# Reshaping a helical minibinder against SdhE

We start with a 78-residue minibinder that lays two helices across its target, the FAD assembly factor SdhE from Burkholderiales.

The starting design: RRRRRRRRRRRRRLRRLRRRYFRRLRRRWRLFREEYDEKYELLEETGSERAKERLFEIMQKTFRSFRRKVEEYIEDLQ

The target: MTPPAAPSALPPQGGAPSGPAEPDPRRLLGSTDLSRLKWRCRRGLLENDLFIERFFQRHEASLTNRHADGMAVLMDLADNDLLDLLLCRREPEGELHRPEVIEVLGMLRARPPASAPAAP

Modelled complex:
Amino acid sequence: MTPPAAPSALPPQGGAPSGPAEPDPRRLLGSTDLSRLKWRCRRGLLENDLFIERFFQRHEASLTNRHADGMAVLMDLADNDLLDLLLCRREPEGELHRPEVIEVLGMLRARPPASAPAAP
Amino acid sequence: RRRRRRRRRRRRRLRRLRRRYFRRLRRRWRLFREEYDEKYELLEETGSERAKERLFEIMQKTFRSFRRKVEEYIEDLQ
């Protein structure tokens, strides 16, 4: 009677992980983290989903941990609050006034504003 | 004189049709998203990364076919 062999394909149990696990904000997202970010950014409001899809189409190859942090803050907003920011009807204030949030909001807004009034 | 009135009525009718069309588009997208979100959550519990990737590719492809209509409408809203 042989006990079932334990597969040895478990991830290596770490030796001492050295140092705090503070993620480098400039490090590119790996493919698993990118996929999870994309799924977290699914909102269900059609207008928001348009901006979010364009964002990933343009930028996904260059997204970093800092971008993911900023997106996470925006994705916690209610759908209408997020849309107001995306349409430039409001600017980020208070807890939204963070450099990583301002950066990804600018990337989400990416189109030049069609806001030139008629010249005098 | 009657020509101006007809143009005004025609413009109002066209705007109402566009709003109705966009509300239907919004509803179709929401229902589609809810179905895909449910499938994804089941795959998250049951495990295949390959199946999750294929589901996501289907969603992206479907959204891209949809996207142009949304862009046209949002452009009108400013």

The binder's F22, W29, F63 and V70 gather around the target's L46, while its Y40 and M59 meet the target's W39. Salt bridges flank these greasy patches. Every structure and every effect on binding here comes from a predictive model's view of the interface, and nothing is measured. Each step makes swaps in the best design so far, which we call the parent.

## F56Y/V70A

The binder's F56 rests on target K38, and its V70 on target L46 and L50. With both swapped, predicted binding is about the same, so the parent stays. Tyrosine adds target W39, while alanine only grazes L50, and binder E71 loses its contacts. A gain and a loss may be cancelling.

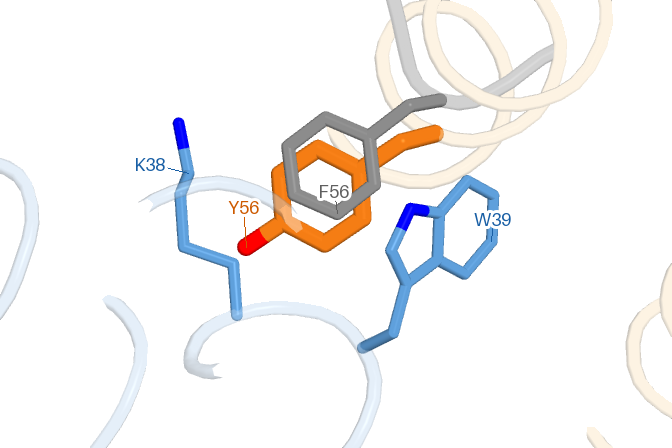
F56Y beside target K38 and W39, with the old side chain gray, the new one orange and target residues blue. Throughout, dashed lines are the polar contacts of just the one model drawn; the text counts only contacts that most of the models share.

## Q60Y

The binder's Q60 just brushes target E53. With tyrosine there, predicted affinity is lower. The model cannot place this variant reliably, and so faint an original contact does little to explain why.

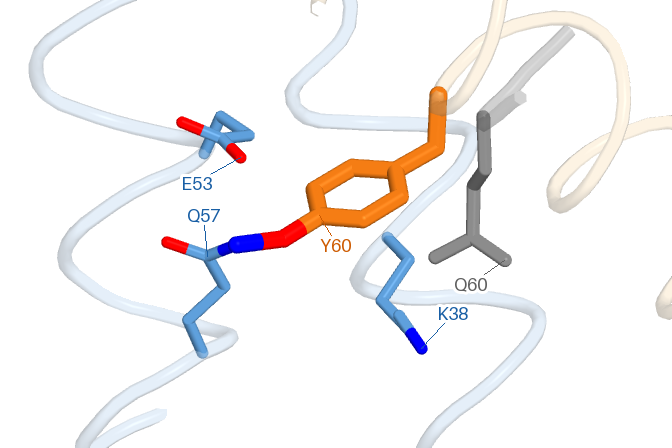
Q60Y near target K38, E53 and Q57.

## W29N/F63K

Binder W29 lies on target L46 and hydrogen-bonds to D49; binder F63 spans target L46, D49, L50 and E53. Predicted binding weakens. No dependable arrangement emerges, plausibly because polar side chains cover the leucines poorly.

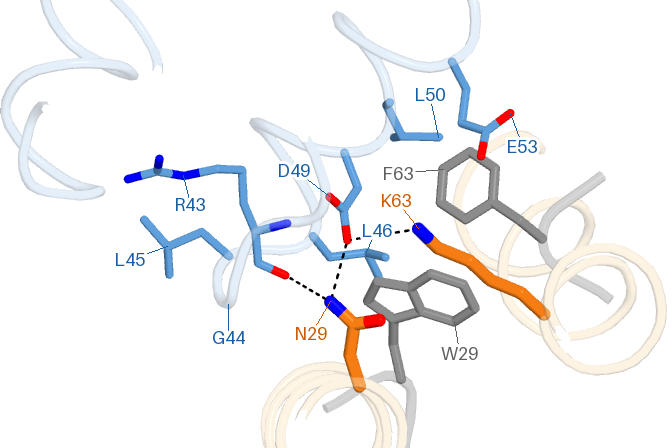
W29N/F63K around target L46, D49, L50 and E53.

## L25I/F63H

Now we pair binder L25, which skims target L46, with F63, the ring over target L46 and L50. Predicted affinity falls, and the docking is uncertain. Histidine's polarity is a reasonable suspect, though we cannot separate the two swaps.

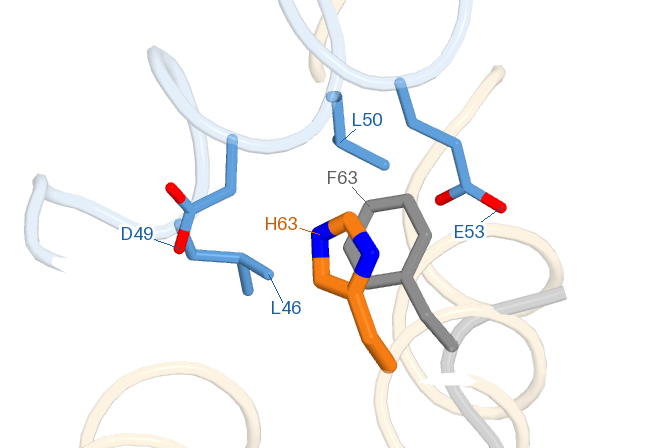
F63H among target L46, D49, L50 and E53.

## R33A/D37W

Binder R33 forms a salt bridge with target D49 while pressing against the like-charged target R42, which pairs with binder D37. The result is weaker predicted binding, with no clear placement. Losing both bridges, or adding bulk, may outweigh any relief from repulsion.

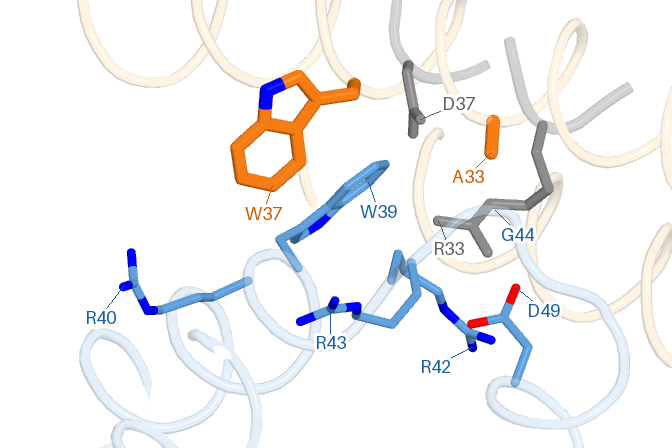
R33A/D37W with target W39, R42 and D49.

## L25M/F56Y

Binder L25 sits at the fringe of target L46, and binder F56 leans on target K38. Predicted binding is far stronger, and this becomes the parent.

M25 still hardly reaches L46, but Y56 touches both K38 and target W39. Binder L55 also meets W39 and binder I74 meets target L50, although the binder's R33 and E71 lose their salt bridges. Better burial of W39 may be the reason. We never see either swap alone, so the credit belongs to the pair.

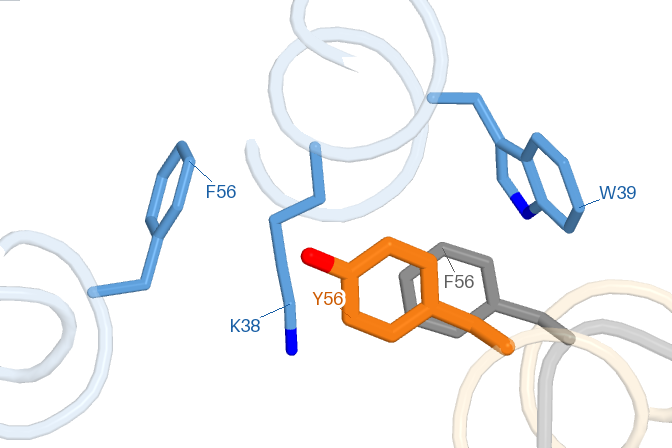
The binder's F56Y with the target's K38, W39 and its own F56.

## Y40Q

In this parent, binder Y40 lies against target W39 and R42. Glutamine makes predicted affinity much lower. The model finds no settled fit, suggesting that a flexible amide cannot replace a broad ring against tryptophan.

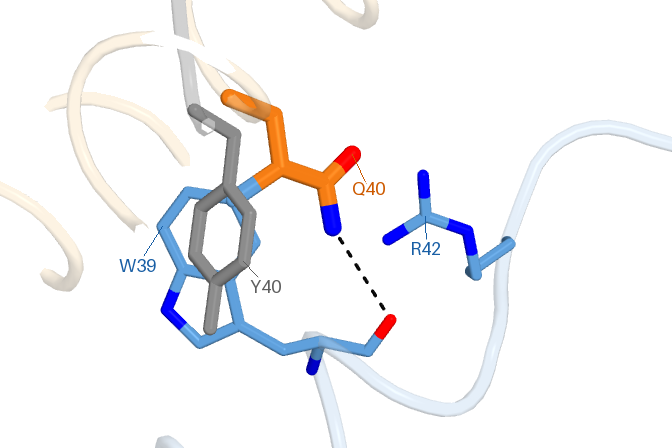
Y40Q facing target W39 and R42.

## F22H/E53D

The binder's F22 covers target L46 and E47, and its E53 lightly touches target S35. Predicted binding is far weaker, and the complex is poorly defined. A more polar ring beside L46 could be responsible, but the shortened acid may contribute.

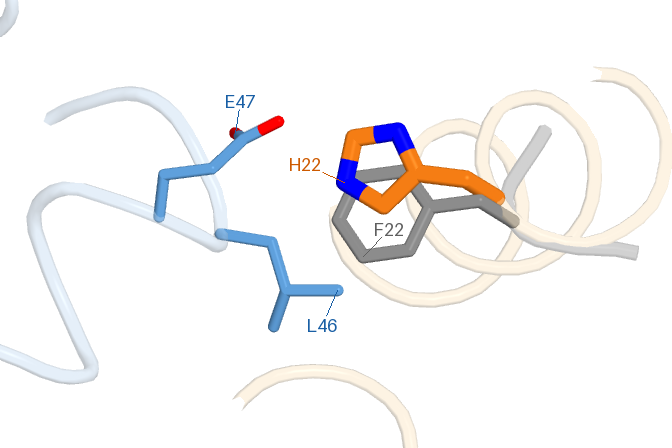
F22H beside target L46 and E47.

## Y73E

Binder Y73 makes only glancing contact with target E47. Predicted affinity drops sharply with glutamate. We get no trustworthy structure; repulsion between the acids is possible, as is the loss of something tyrosine itself supplies.

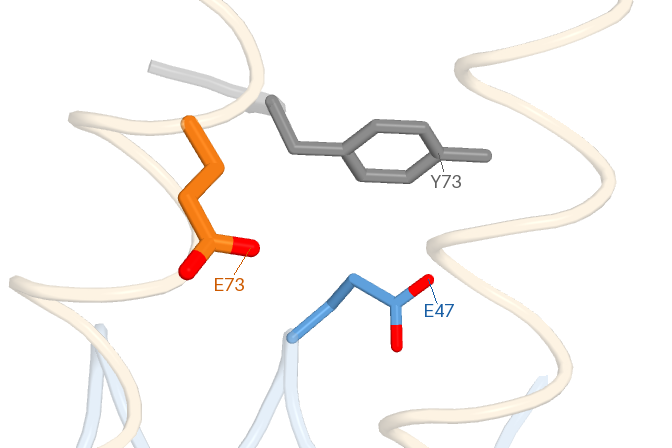
Y73E near target E47, with the variant laid onto the earlier design's pose.

## V70T

Binder V70 sits against target L46 and L50, and threonine trades one of its methyls for a hydroxyl. Predicted binding is stronger, so we carry T70 forward. It holds both leucines, while binder M25 settles onto L46 and binder I74 reaches target L87. Keeping the branched shape probably preserves the packing; the contacts show no specific job for the hydroxyl.

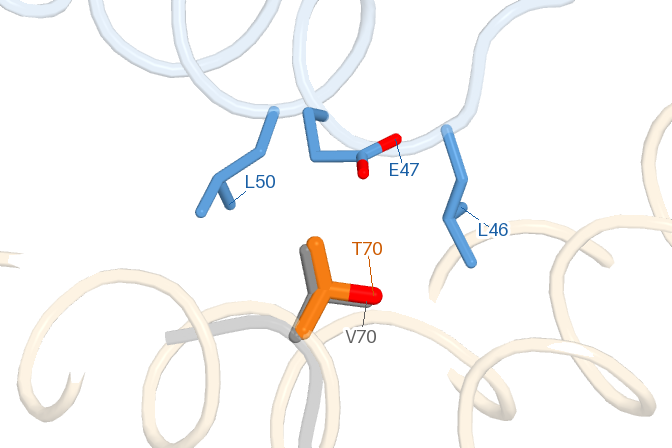
V70T with target L46, E47 and L50.

## R26E/E71A

Binder R26 touches target L45 and forms a salt bridge with E47, while binder E71 rests on target L50. Predicted affinity is far lower, and the binder's position becomes doubtful. Facing E47 with another acid is a likely cost, although trimming E71 could matter too.

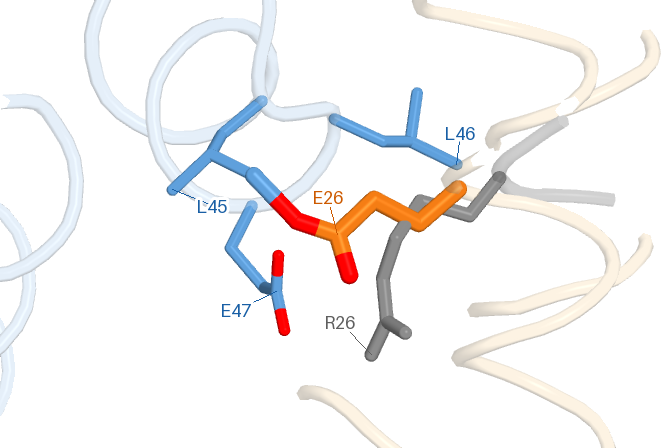
R26E near target L45, L46 and E47.

## Y73F

Binder Y73 now lies against target E47, and this swap removes only its hydroxyl. Predicted binding becomes much weaker, without a reliable docking. Together with Y73E, this suggests that the whole tyrosine matters, though its contacts do not reveal why.

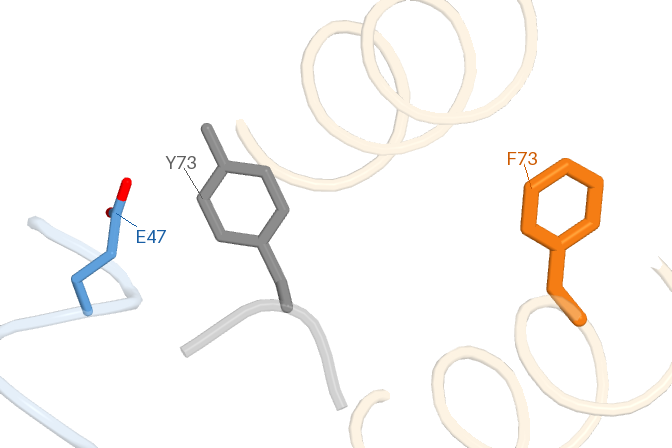
Y73F beside target E47, with the variant overlaid on the earlier design's pose.

## F63I/R67H

Binder F63 still spans target L46, D49, L50 and E53, and binder R67 pairs with that E53. The double swap gives much lower predicted affinity and an unresolved fit. Giving up both a wide ring and a salt bridge probably strips too much from this patch.

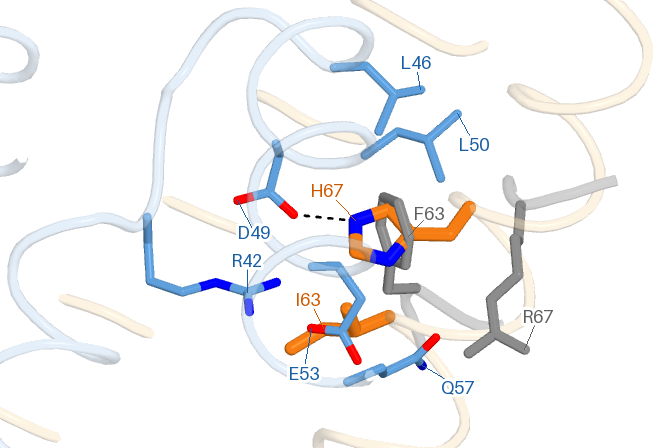
F63I/R67H around target L46, D49, L50 and E53.

## Y40L

We return to binder Y40, here touching target W39. With leucine, predicted binding is far weaker. L40 still meets W39, but binder L55 loses that contact, and binder M59 loses both W39 and target R42. As glutamine also suggests, the tyrosine may organize this cluster in a way greasiness alone cannot.

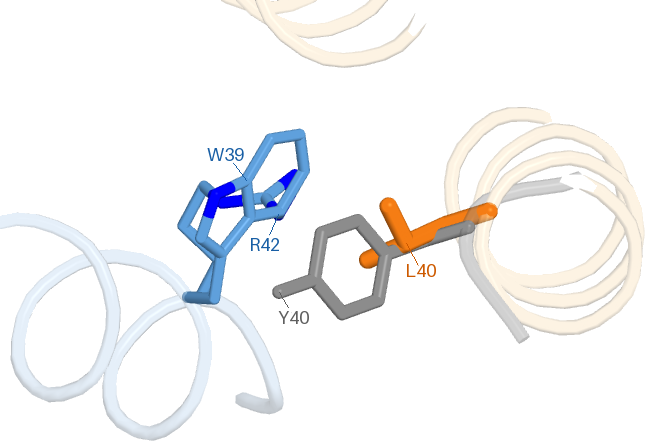
Y40L facing target W39 and R42.

## E49L

Binder E49 has no consistent partner on the target. With leucine, predicted affinity is higher, and we have a new parent. L49 nestles against target S31 and T32, and binder K52 gains a backbone hydrogen bond with target W39. A nonpolar side chain seems to extend the interface where a charged one would be costly to bury.

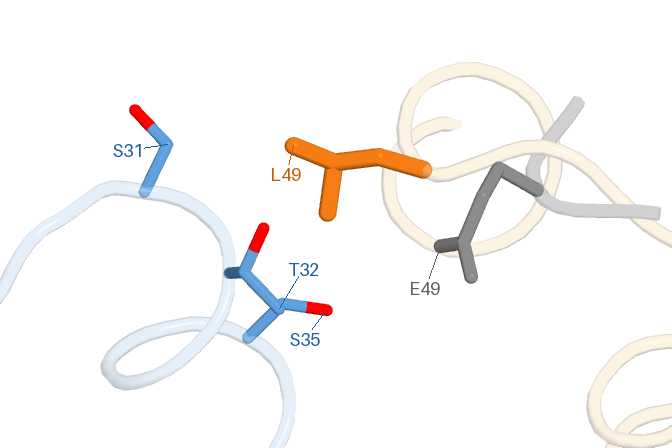
E49L with target S31, T32 and S35.

## L55A

Binder L55 is among the side chains surrounding target W39. Cutting it to alanine leaves predicted binding far weaker. No convincing complex forms in the model, perhaps because a lone methyl leaves a gap beside the tryptophan.

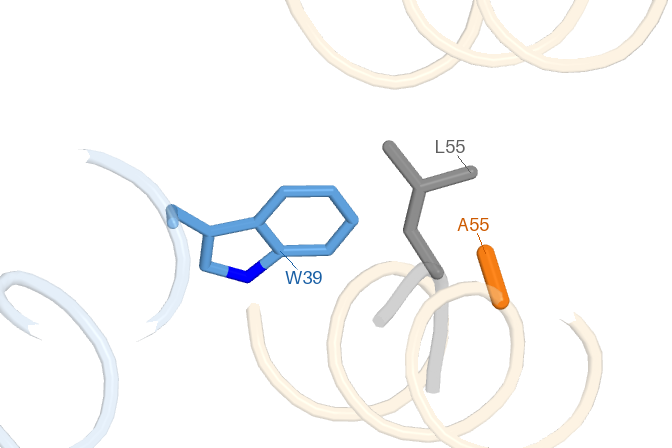
L55A next to target W39.

## R26Q

Binder R26 holds its salt bridge to target E47. With glutamine, predicted affinity is essentially unchanged, and the parent keeps arginine. Q26 hydrogen-bonds to the backbone of target G44 and L46 and touches L45 and L46, while binder R33 bonds to the backbone of target R43. These contacts apparently offset the lost bridge.

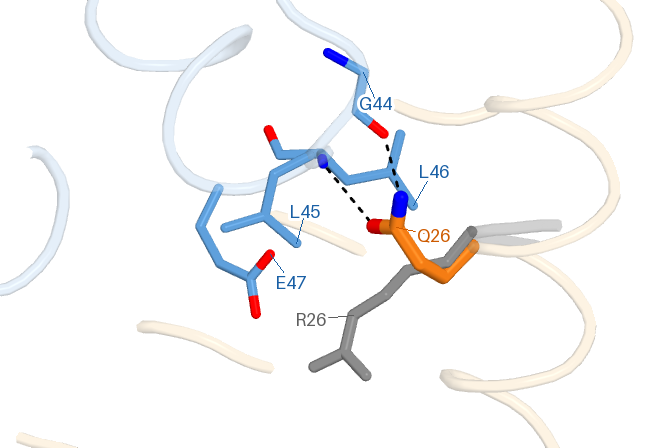
R26Q along target G44, L45, L46 and E47.

## R26F

The same binder arginine, paired with target E47, now becomes phenylalanine. Predicted binding is much weaker, and the placement is unreliable. The ring offers neither arginine's charge nor glutamine's hydrogen bonds, so this position probably needs a donor.

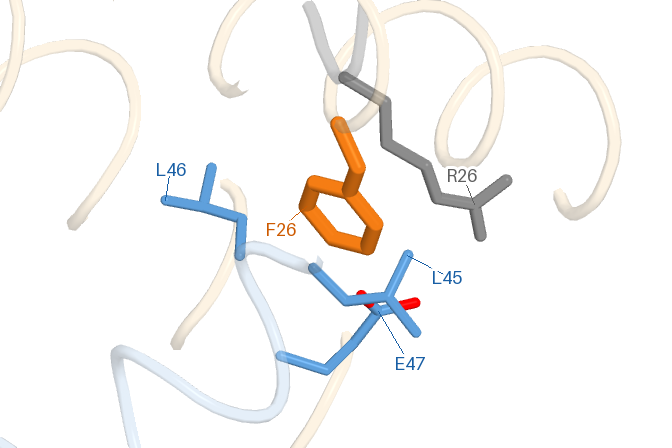
R26F near target L45, L46 and E47.

## L25M/E49L/F56Y/V70T

The best design overall carries these four swaps. Its predicted binding is far stronger than the starting design's, and the model is confident of its interface.

The final sequence: RRRRRRRRRRRRRLRRLRRRYFRRMRRRWRLFREEYDEKYELLEETGSLRAKERLYEIMQKTFRSFRRKTEEYIEDLQ

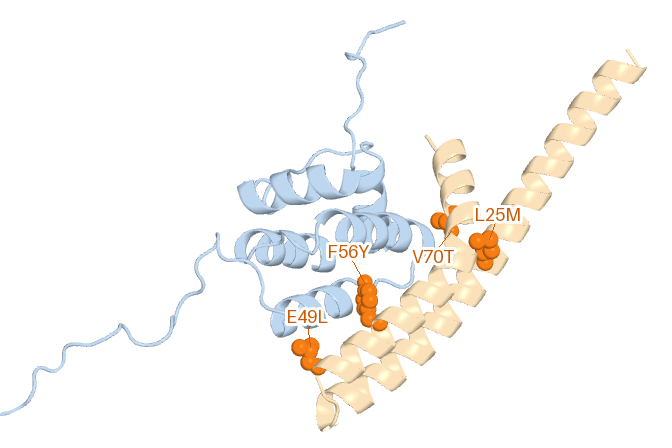
The whole final complex, with the target pale blue, the binder pale orange and side chains that differ from the start as orange spheres.

So what does SdhE want from a binder? The predictions favor close cover over two patches. Around target W39, they favor tyrosine at binder position 40 and leucine at 55, accompanied by Y56 and M59, with a leucine at 49 extending toward target S31 and T32. Around target L46 and L50, they favor the binder's aromatic F22, W29 and F63, although that evidence comes from paired swaps. Binder M25 joins this patch, and threonine is preferred to valine at 70.

Near target E47, the predictions favor a hydrogen-bond donor at binder position 26, either arginine or glutamine, and an intact tyrosine at 73. Some salt bridges look expendable, since predicted affinity can rise even as they disappear. What the predictions argue against is shrinking the side chains around target W39, making the rings over target L46 more polar, putting tyrosine at binder position 60, or facing target E47 with an acid or phenylalanine at binder position 26 or 73.